# Fitting a minibinder to an exposed surface of dUTP diphosphatase

How do you get a small helical protein to hold on to a surface where oily side chains lie among polar groups? Covering an aromatic ring releases water, which helps, but covering a charge or a backbone carbonyl has a cost unless you supply a partner. That is our problem at this site on dUTP diphosphatase from Desulfosporosinus.

Nothing here has been tested at the bench: the structures and all changes in binding are computed.

Here is the target: MLEIDLPIKLPDSSLGFPFNKRPGQDAGYDLLSLTDKILWPFQKIKIPVNIQAIIPRGYFGRVTGRSGLSSQGIFIIPGTVDSGYTGIWQAITINLSFWPKRVKAGDRIAQMIMIPFAKVNFIPVDELPSTDRGDKGFMSSGV

And here is our starting binder, 68 residues long: MTAEEVARVFLREFRSALRKKGITDPAEGRRMLERAIRMLYRLLADYPGIDLDELAAYLAEAEAIIDQ

Predicted starting complex, target first:
Amino acid sequence: MLEIDLPIKLPDSSLGFPFNKRPGQDAGYDLLSLTDKILWPFQKIKIPVNIQAIIPRGYFGRVTGRSGLSSQGIFIIPGTVDSGYTGIWQAITINLSFWPKRVKAGDRIAQMIMIPFAKVNFIPVDELPSTDRGDKGFMSSGV
Amino acid sequence: MTAEEVARVFLREFRSALRKKGITDPAEGRRMLERAIRMLYRLLADYPGIDLDELAAYLAEAEAIIDQ
Repeated sequence: MLEIDLPIKLPDSSLGFPFNKRPGQDAGYDLLSLTDKILWPFQKIKIPVNIQAIIPRGYFGRVTGRSGLSSQGIFIIPGTVDSGYTGIWQAITINLSFWPKRVKAGDRIAQMIMIPFAKVNFIPVDELPSTDRGDKGFMSSGV
Repeated sequence: MTAEEVARVFLREFRSALRKKGITDPAEGRRMLERAIRMLYRLLADYPGIDLDELAAYLAEAEAIIDQ
């Protein structure tokens, strides 16, 4: 399992660190809302969460939803935090229900996942080698 | 977040809202549905990770909820 040090700053030091309930099993770390908000039915807003970070090169932060909130009609549009961004992270939050939903400062409204990625060097070729898979099973153009 | 998941939650919330608001008139239910679907598409318009045609196919079941 990859392990990294993530230097962070808490915009509100009275709120807790990002955490996961089952270390080593859960990939996501809960993120706490910095503000009180009312999400009206079918509203989309950005909610600041209690983290700023220096993400190491070769990684990005994924801000995504928590399953408990999606079952209540609150979805997070997945976001990417690139290495080099030091601002306060935001959770793009939508209310897909017909009722107002309240978010309080300190609520666990999203989660973050640290994701490694590769640098890609493209090398054009005239032909591709034969493989067992070949051109089978490429996802058809979306429908 | 997938089109299927979004549709499943939306339809559940719509059915629950009809019940809780006491809406039994099919014309009123259809107006509420059409407004909600327009708002749903607006919310997702800028998110390329969801296929709106696939979402529309899943949402086709909404008429059955009204036409009991």

The binder's first helix runs past the target's Ser71, Phe75, Phe98 and Trp99, while its second helix and the following loop cover the target's Phe42, Lys44 and Ile77. Each trial makes several substitutions in the best design so far, so any explanation is an inference.

## Trial 1

We begin with p.Glu13Asp, p.Lys20Glu, p.Ala36Val and p.Glu54Gln. The variant is predicted to bind far more weakly, and we keep the starting design. In that design, binder Glu13 lies against the target's Ser97 and Phe98, Lys20 against its Trp99, and Ala36 against its Phe42 and Phe98. Aspartate shortens the reach, and valine may crowd the rings. The variant has no reliable placement, though, so we cannot inspect its contacts.

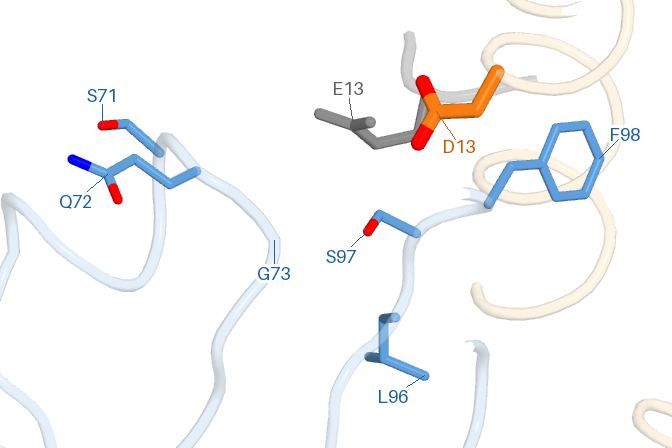
Here is p.Glu13Asp beside target Ser97 and Phe98, with the old side chain gray, the new one orange and the target's residues blue. Each close-up shows one of several predicted models, with close polar atoms joined by dashes; a bond that most other predictions lack is treated as absent in the text.

## Trial 2

Next come p.Glu5Val, p.Phe10Trp and p.Leu43Gln. Predicted binding is sharply reduced, with no trustworthy arrangement of the two chains. Binder Phe10 and Leu43 both normally touch the target's Phe42, and Glu5 rests on its Phe75. Tryptophan may need too much room, while glutamine brings an amide into largely nonpolar surroundings. The starting design stays.

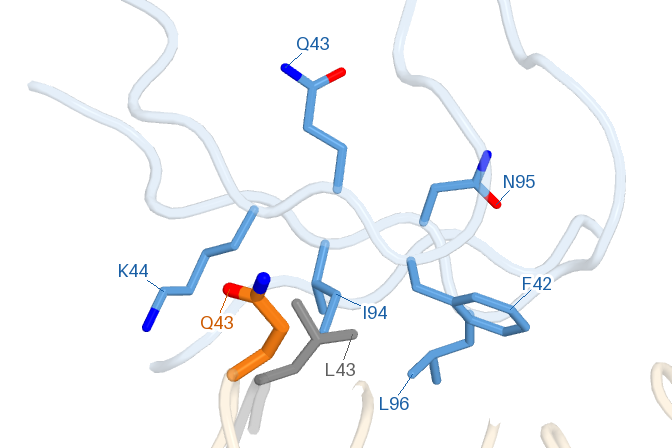
This view shows p.Leu43Gln near target Phe42, Gln43, Lys44 and Ile94.

## Trial 3

With p.Val9Met, p.Glu13Ile and p.Glu54Tyr, the modelled interface deteriorates badly, and we set the variant aside. Binder Val9 originally meets the target's Phe75, while Glu54 has no lasting contact. The new side chains add hydrophobic surface, yet the binder finds no clear position. Perhaps long methionine or branched isoleucine is the wrong shape for this face of the helix.

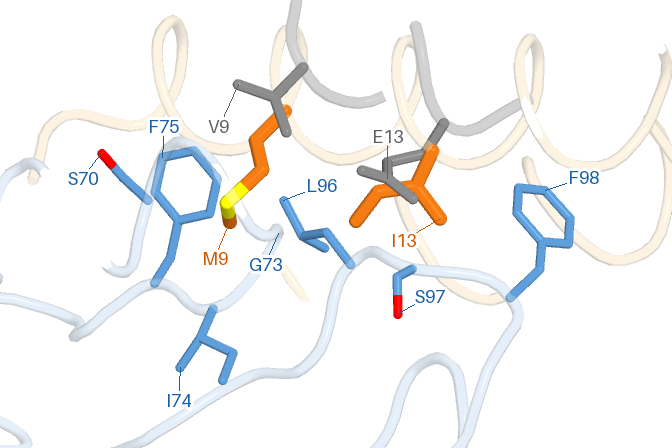
Overlaid on the earlier pose, p.Glu13Ile and p.Val9Met appear with target Phe75, Ser97 and Phe98.

## Trial 4

Now take p.Leu40Ser, p.Leu43Gln, p.Asp46Gln and p.Tyr47Phe. The modelled interaction gets much weaker, and the docking becomes uncertain. Binder Leu40 had touched the target's Leu96, and Leu43 its Phe42 and Ile94. Making both polar plausibly costs more than anything else here, since phenylalanine retains the ring that meets target Ile77 and Pro78. We carry none of it forward.

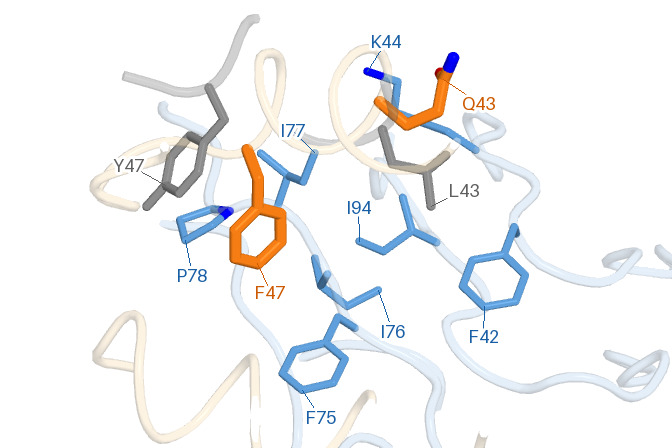
Here p.Leu43Gln and p.Tyr47Phe are laid onto the earlier pose, near target Phe42, Lys44, Ile77 and Pro78.

## Trial 5

This trial combines p.Val9Ala, p.Glu13Phe, p.Tyr47Asp and p.Glu54Asp. Predicted binding falls a long way, so the starting design stands. The binder settles in a different pose: its Ala9 and Phe13 now meet the target's Trp40, Phe13 also reaches target Gln43, and Asp47 only grazes target Arg102. These new contacts evidently do not make up for leaving the original arrangement.

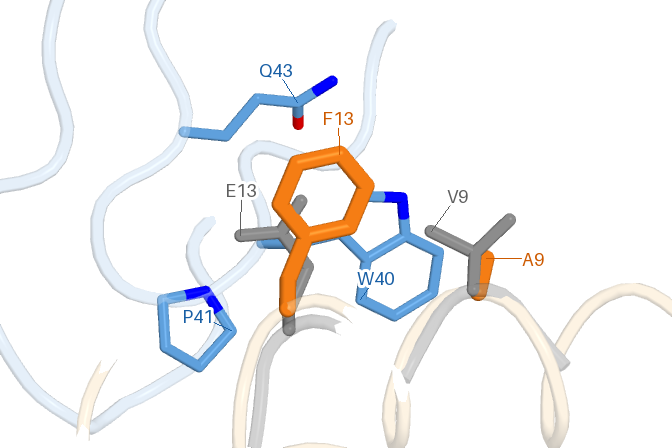
With the old binder laid onto the new pose, p.Glu13Phe and p.Val9Ala are shown beside target Trp40, Pro41 and Gln43.

## Trial 6

Here we have p.Val9Ala, p.Glu13Phe, p.Phe14Lys and p.Leu43Val. The result is predicted to bind much more weakly, and is dropped. No dependable complex emerges. Binder Phe14 had been lying against the target's Phe98, and lysine exchanges that ring for a flexible, charged chain. But the changes at 9 and 13 also featured in the previous loss, so we cannot single out the lysine.

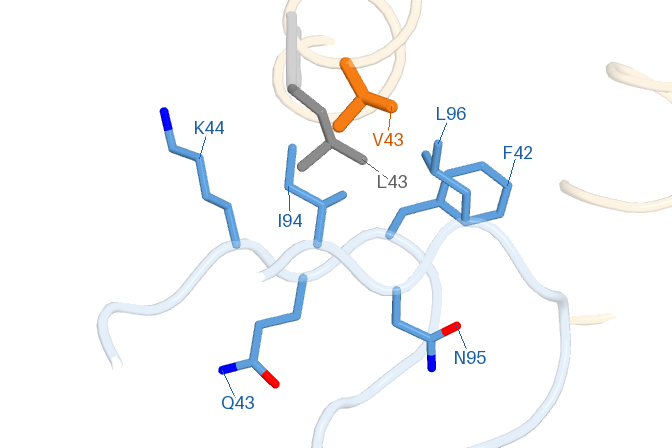
This close-up places p.Leu43Val among target Phe42, Lys44 and Ile94.

## Trial 7

For p.Glu13Gln, p.Phe14Ile and p.Leu40His, the modelled interaction is far weaker and the binder's position is unresolved. Isoleucine keeps binder position 14 hydrophobic but offers no flat face to target Phe98. Histidine puts a polar ring beside target Leu96, and glutamine removes the charge near target Ser97. Any of these could matter, and we stay with the starting design.

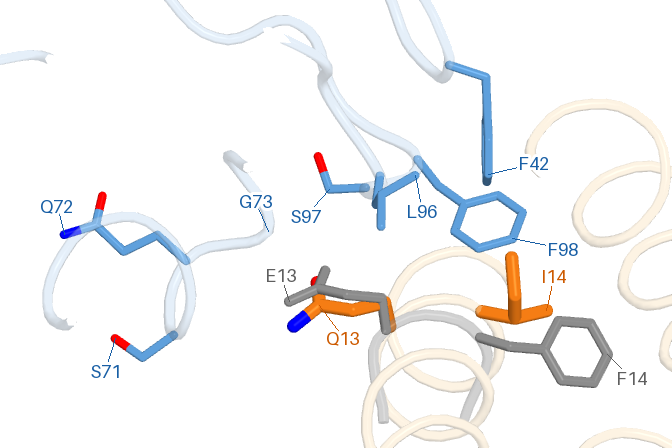
On the earlier pose, p.Glu13Gln and p.Phe14Ile are drawn with target Leu96, Ser97 and Phe98.

## Trial 8

Consider p.Val9Ala, p.Arg12Lys, p.Phe14Met and p.Leu43Ala. Predicted binding is greatly reduced, so again nothing is kept. Binder Arg12 had donated a hydrogen bond to the backbone of target Ser71, and lysine preserves the charge without the same reach or geometry. The other changes trim side chains facing target Phe75, Phe98 and Phe42. Without a credible pose, we cannot apportion the loss.

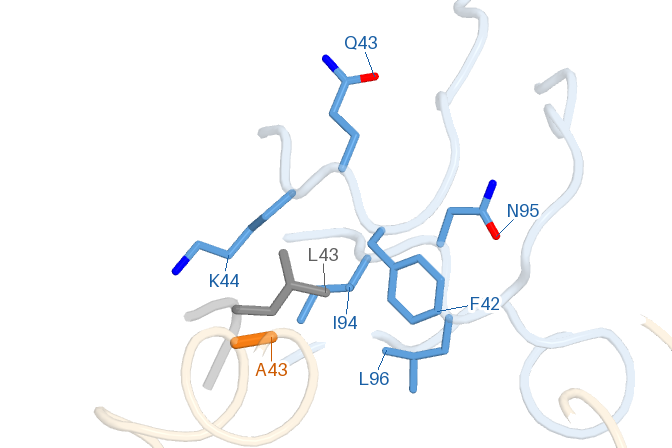
Here p.Leu43Ala is seen next to target Phe42, Gln43, Lys44 and Ile94.

## Trial 9

Now we make p.Met1Gln, p.Thr2Ile, p.Ala45Arg and p.Tyr47Asp. The variant is predicted to bind more tightly, and it becomes the best design so far.

Binder position 47 gives up its contact with target Ile77 and Pro78, and its new carboxylate forms a salt bridge with target Lys44. Meanwhile, binder Gln1 lets go of target Phe75, and Ile2 takes over, touching both that ring and Pro78. Binder Arg45 makes no persistent contact. The neighbors adjust too: binder Val6 gains target Leu96, Val9 moves from target Phe75 to Gly73 and Leu96, and binder Leu40 loses its contact with that leucine.

Both the charge pair and the new hydrophobic contact make chemical sense, but neither is tested alone. And remember that the same aspartate did not rescue trial 5.

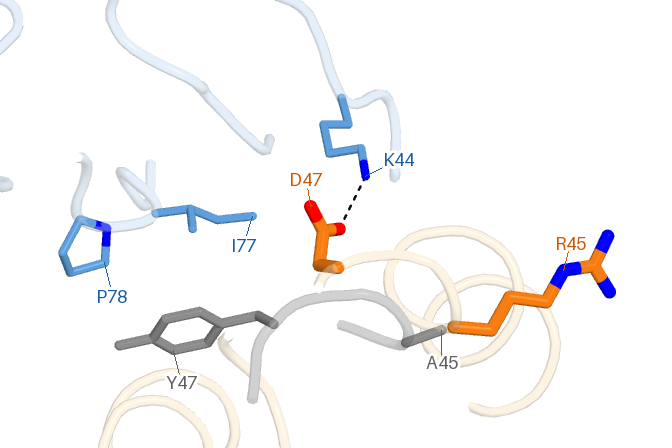
This view shows p.Tyr47Asp and p.Ala45Arg with target Lys44, Ile77 and Pro78.

## Trial 10

On this new background come p.Ile2Leu, p.Val6Leu, p.Leu43Lys and p.Leu44Lys. The modelled interface deteriorates severely, leaving no convincing binding mode. Binder Leu43 had touched the target's Lys44, so the added lysines may bring like charges together. The new leucines also reshape the binder's surface over target Phe75. We keep the trial 9 design.

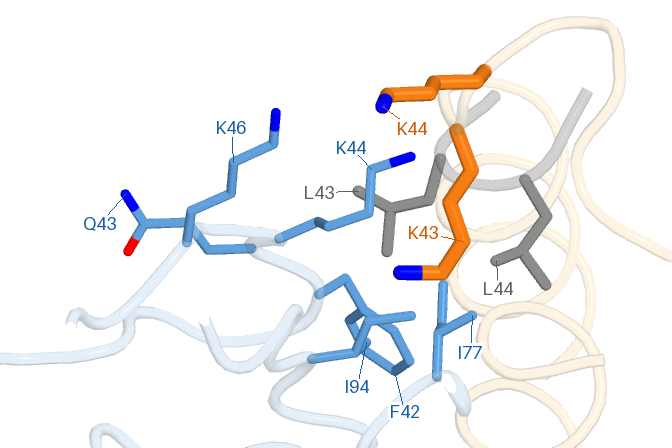
Superimposed on the earlier pose, p.Leu43Lys and p.Leu44Lys appear near target Phe42, Lys44 and Ile94.

## Trial 11

With p.Ile2Arg, p.Glu5Met and p.Met32Val, predicted binding drops steeply, and we discard the variant. Its placement is uncertain, but we know what it disturbs. Binder Ile2 and Glu5 had shared the target's Phe75, and Met32 had reached its Phe98. Arginine brings a charge to a nonpolar patch, and valine may be too short to stand in for methionine.

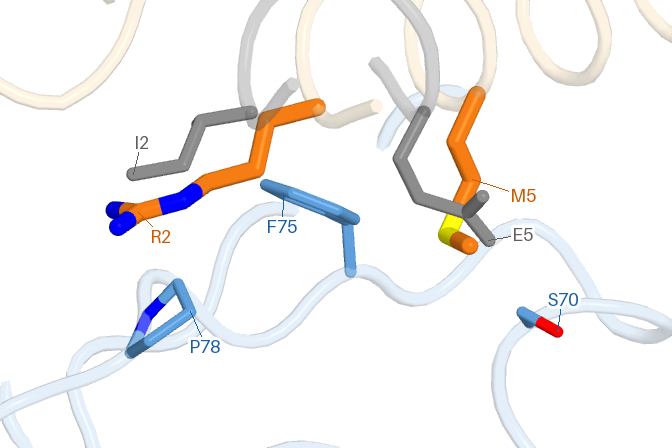
Here are p.Ile2Arg and p.Glu5Met beside target Ser70, Phe75 and Pro78.

## Trial 12

The substitutions are p.Glu13Gln, p.Ala17Ile and p.Asp47Arg. The modelled interaction gets much weaker, and the trial 9 design stays.

Some contacts are actually gained. Binder Gln13 hydrogen-bonds to the backbone of target Ser71 and reaches target Phe98, while binder Ile17 adds target Trp99. But binder Arg47, though it touches target Ile77, replaces the salt bridge with a positive charge close to target Lys44. Binder Arg12 also loses its hydrogen bond to the backbone of target Ser70, and binder Val6 and Phe10 lose target Leu96 and Phe98, respectively. Repulsion and loosened packing may outweigh the gains.

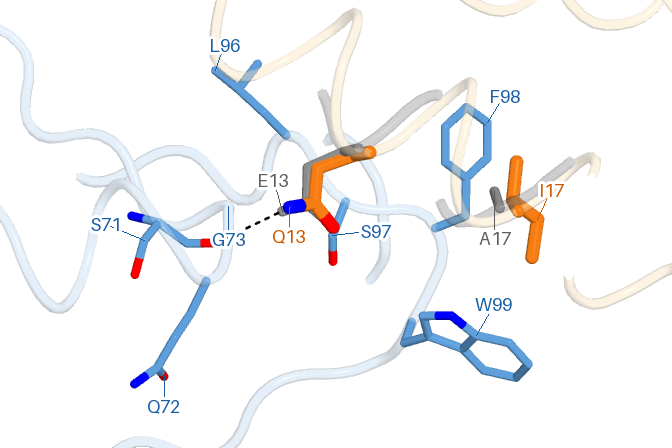
This close-up shows p.Glu13Gln and p.Ala17Ile with target Ser71, Phe98 and Trp99.

## Trial 13

Next are p.Arg12Tyr, p.Glu13Lys, p.Lys21Met and p.Met32Lys. This binder is predicted to bind far more weakly, with no settled orientation, and goes no further. Tyrosine is unlikely to reproduce binder Arg12's hydrogen bonds to the backbone of target Ser70 and Ser71. We also reverse the charge beside target Ser97, remove one at target Trp99 and introduce one against target Phe98.

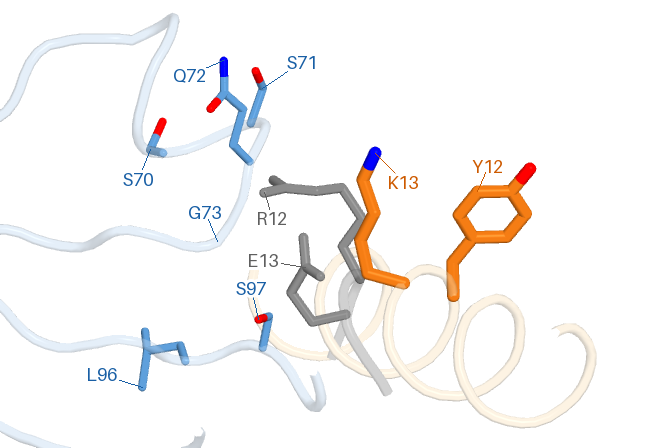
Laid onto the earlier pose, p.Glu13Lys and p.Arg12Tyr are shown with target Ser70, Ser71 and Ser97.

## Trial 14

Take p.Ile2Val, p.Glu5Leu, p.Glu13Lys and p.Lys20Glu. Predicted binding is strongly reduced, and we hold on to the trial 9 design. No reliable pose remains. Binder Glu13 had lain along target Gly73, Leu96 and Ser97, and every variant replacing it has fared poorly. Those contacts do not explain a need for glutamate, however, and here the side chains against target Phe75 and Trp99 change as well.

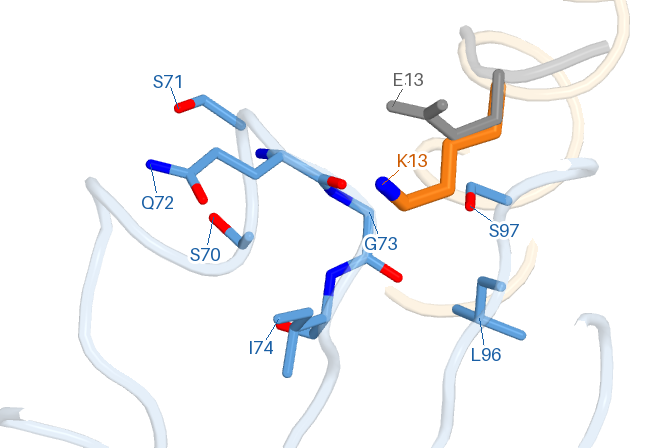
Here p.Glu13Lys is overlaid on the earlier pose, near target Gly73, Leu96 and Ser97.

## Trial 15

This time we make p.Phe10Tyr, p.Ala36Ser and p.Leu43Ala. The modelled interface improves, and this is now the best design so far.

Binder Tyr10 and Ser36 each add a hydroxyl while staying in contact with target Phe42 and Phe98. Binder Ala43 gives up the leucine's packing against target Phe42, Gln43 and Lys44, yet its backbone still hydrogen-bonds to that lysine. Binder Leu40 now reaches target Phe42, and binder Leu44 settles against target Ile94, although binder Val9 loses target Gly73.

Perhaps the smaller side chain lets the neighboring leucines approach. But alanine at 43 was also part of the loss in trial 8, so the credit belongs to this combination.

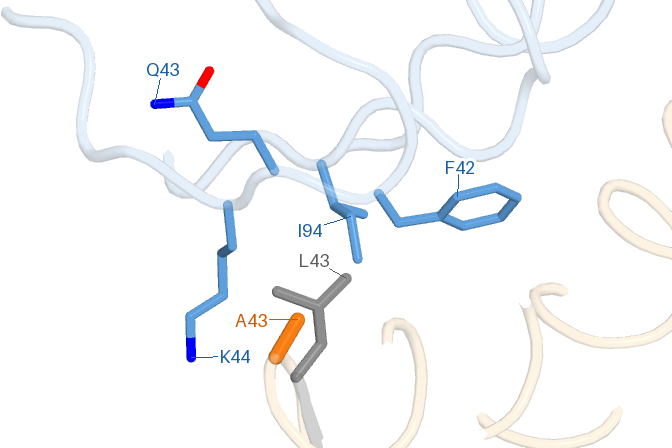
This view shows p.Leu43Ala with target Phe42, Gln43, Lys44 and Ile94.

## Trial 16

From there, we try p.Glu5Gln, p.Leu40Arg and p.Ala43Ser. The modelled interaction weakens drastically, and no well-defined complex forms. Binder Leu40 had been resting on target Phe42, and arginine there may bury a charge, in keeping with the earlier losses involving serine and histidine. The milder changes beside target Phe75 and Lys44 could contribute too. We retain the trial 15 design.

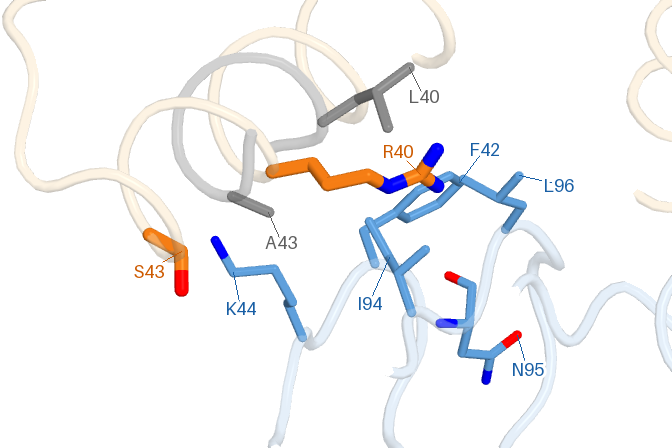
On the earlier pose, p.Leu40Arg and p.Ala43Ser are drawn near target Phe42, Lys44 and Leu96.

## Trial 17

With p.Tyr10Lys, p.Ala17Tyr and p.Asp47Val, predicted binding is heavily reduced, and the variant is left behind. Lysine removes the binder ring that touched target Phe42 and Phe98, tyrosine may crowd that same Phe98, and valine cannot form a salt bridge with target Lys44. These are expectations from the old contacts, since the new pose is in doubt.

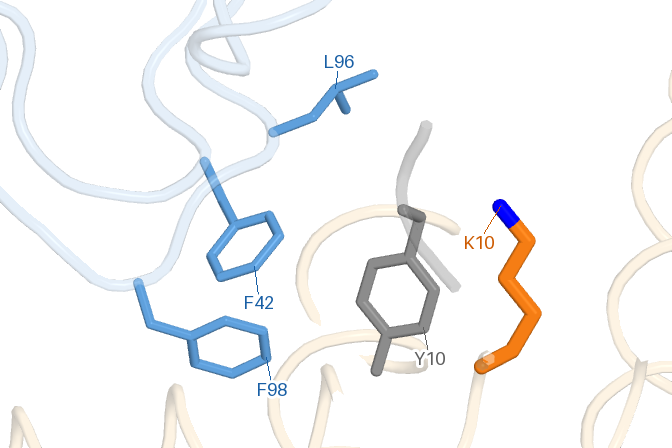
Here p.Tyr10Lys is laid onto the earlier pose, with target Phe42, Leu96 and Phe98.

## Trial 18

Now consider p.Val9Asn, p.Arg12Leu, p.Phe14Tyr and p.Asp47Tyr. The variant is predicted to bind much more weakly, and is not carried forward. It has no secure placement. Leucine cannot donate side-chain hydrogen bonds to target Ser70 and Ser71, and restoring tyrosine at binder position 47 removes the charge paired with target Lys44. Asparagine and the tyrosine at 14 add polarity beside target Leu96 and Phe98.

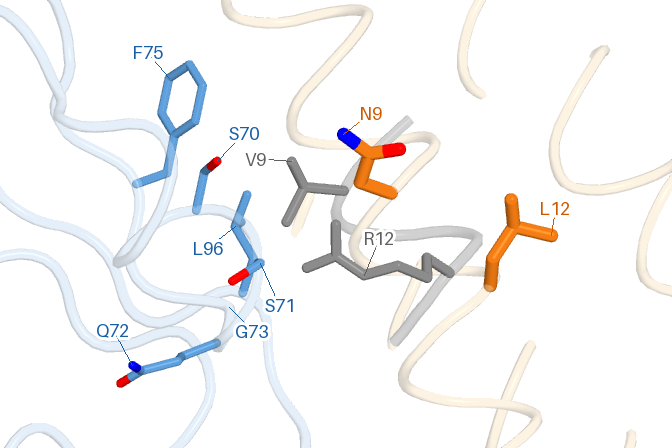
Overlaid on the earlier pose, p.Arg12Leu and p.Val9Asn appear with target Ser70, Ser71 and Leu96.

## Trial 19

Here the substitutions are p.Glu5Pro, p.Val6Ile and p.Ala43Pro. The modelled interface deteriorates sharply, the pose is lost, and we keep the trial 15 design. Proline lacks the backbone hydrogen that helps hold a helix together. It could distort the binder both where Glu5 and Val6 meet target Phe75 and where Ala43 hydrogen-bonds to target Lys44.

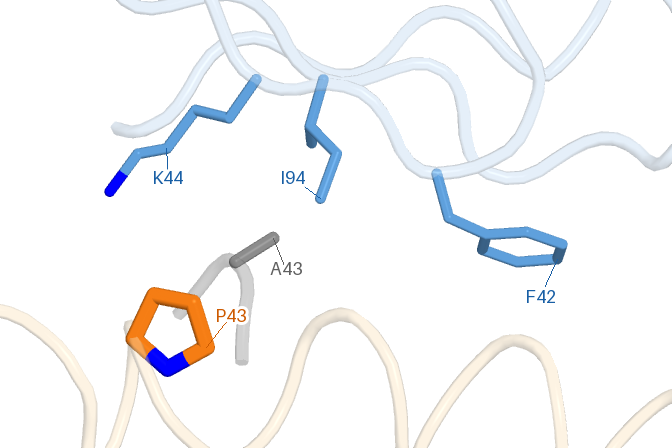
This close-up lays p.Ala43Pro onto the earlier pose, beside target Phe42, Lys44 and Ile94.

## What this target asks of a binder

The best design overall comes from trial 15: QIAEEVARVYLREFRSALRKKGITDPAEGRRMLERSIRMLYRALRDDPGIDLDELAAYLAEAEAIIDQ

It carries p.Met1Gln, p.Thr2Ile, p.Phe10Tyr, p.Ala36Ser, p.Leu43Ala, p.Ala45Arg and p.Tyr47Asp. Its interface is modelled with confidence, and it is predicted to bind more tightly than the starting design.

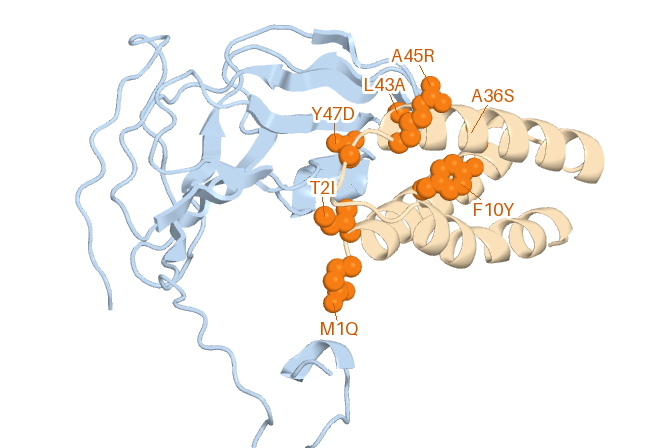
The whole final complex shows the target in pale blue and the binder in pale orange, with side chains that differ from the start as orange spheres.

So what do the predictions favor? With every substitution made in company, we can read only patterns. Around the target's Phe42 and Phe98, they favor a fitted cluster on the binder: tyrosine or phenylalanine at 10, phenylalanine at 14, small residues at 17 and 36, methionine at 32 and 39, and leucine at 40. Over the target's Phe75, Pro78 and Leu96, they favor compact branched side chains, namely binder Ile2, Val6 and Val9, with Glu5 alongside.

For the polar contacts, they favor binder Arg12 against the backbone of target Ser70 and Ser71, with Glu13 retained next door and Lys20 and Lys21 along target Trp99. Target Lys44 is best met by binder Asp47 and the backbone of Ala43, with binder Leu44 against target Ile94 nearby.

The predictions disfavor variants that put positive charge near target Lys44, polar residues at binder position 40, replacements at 12, 13 or 14, or proline in the contacting helices. Extra hydrophobic bulk is no guarantee of a better modelled fit.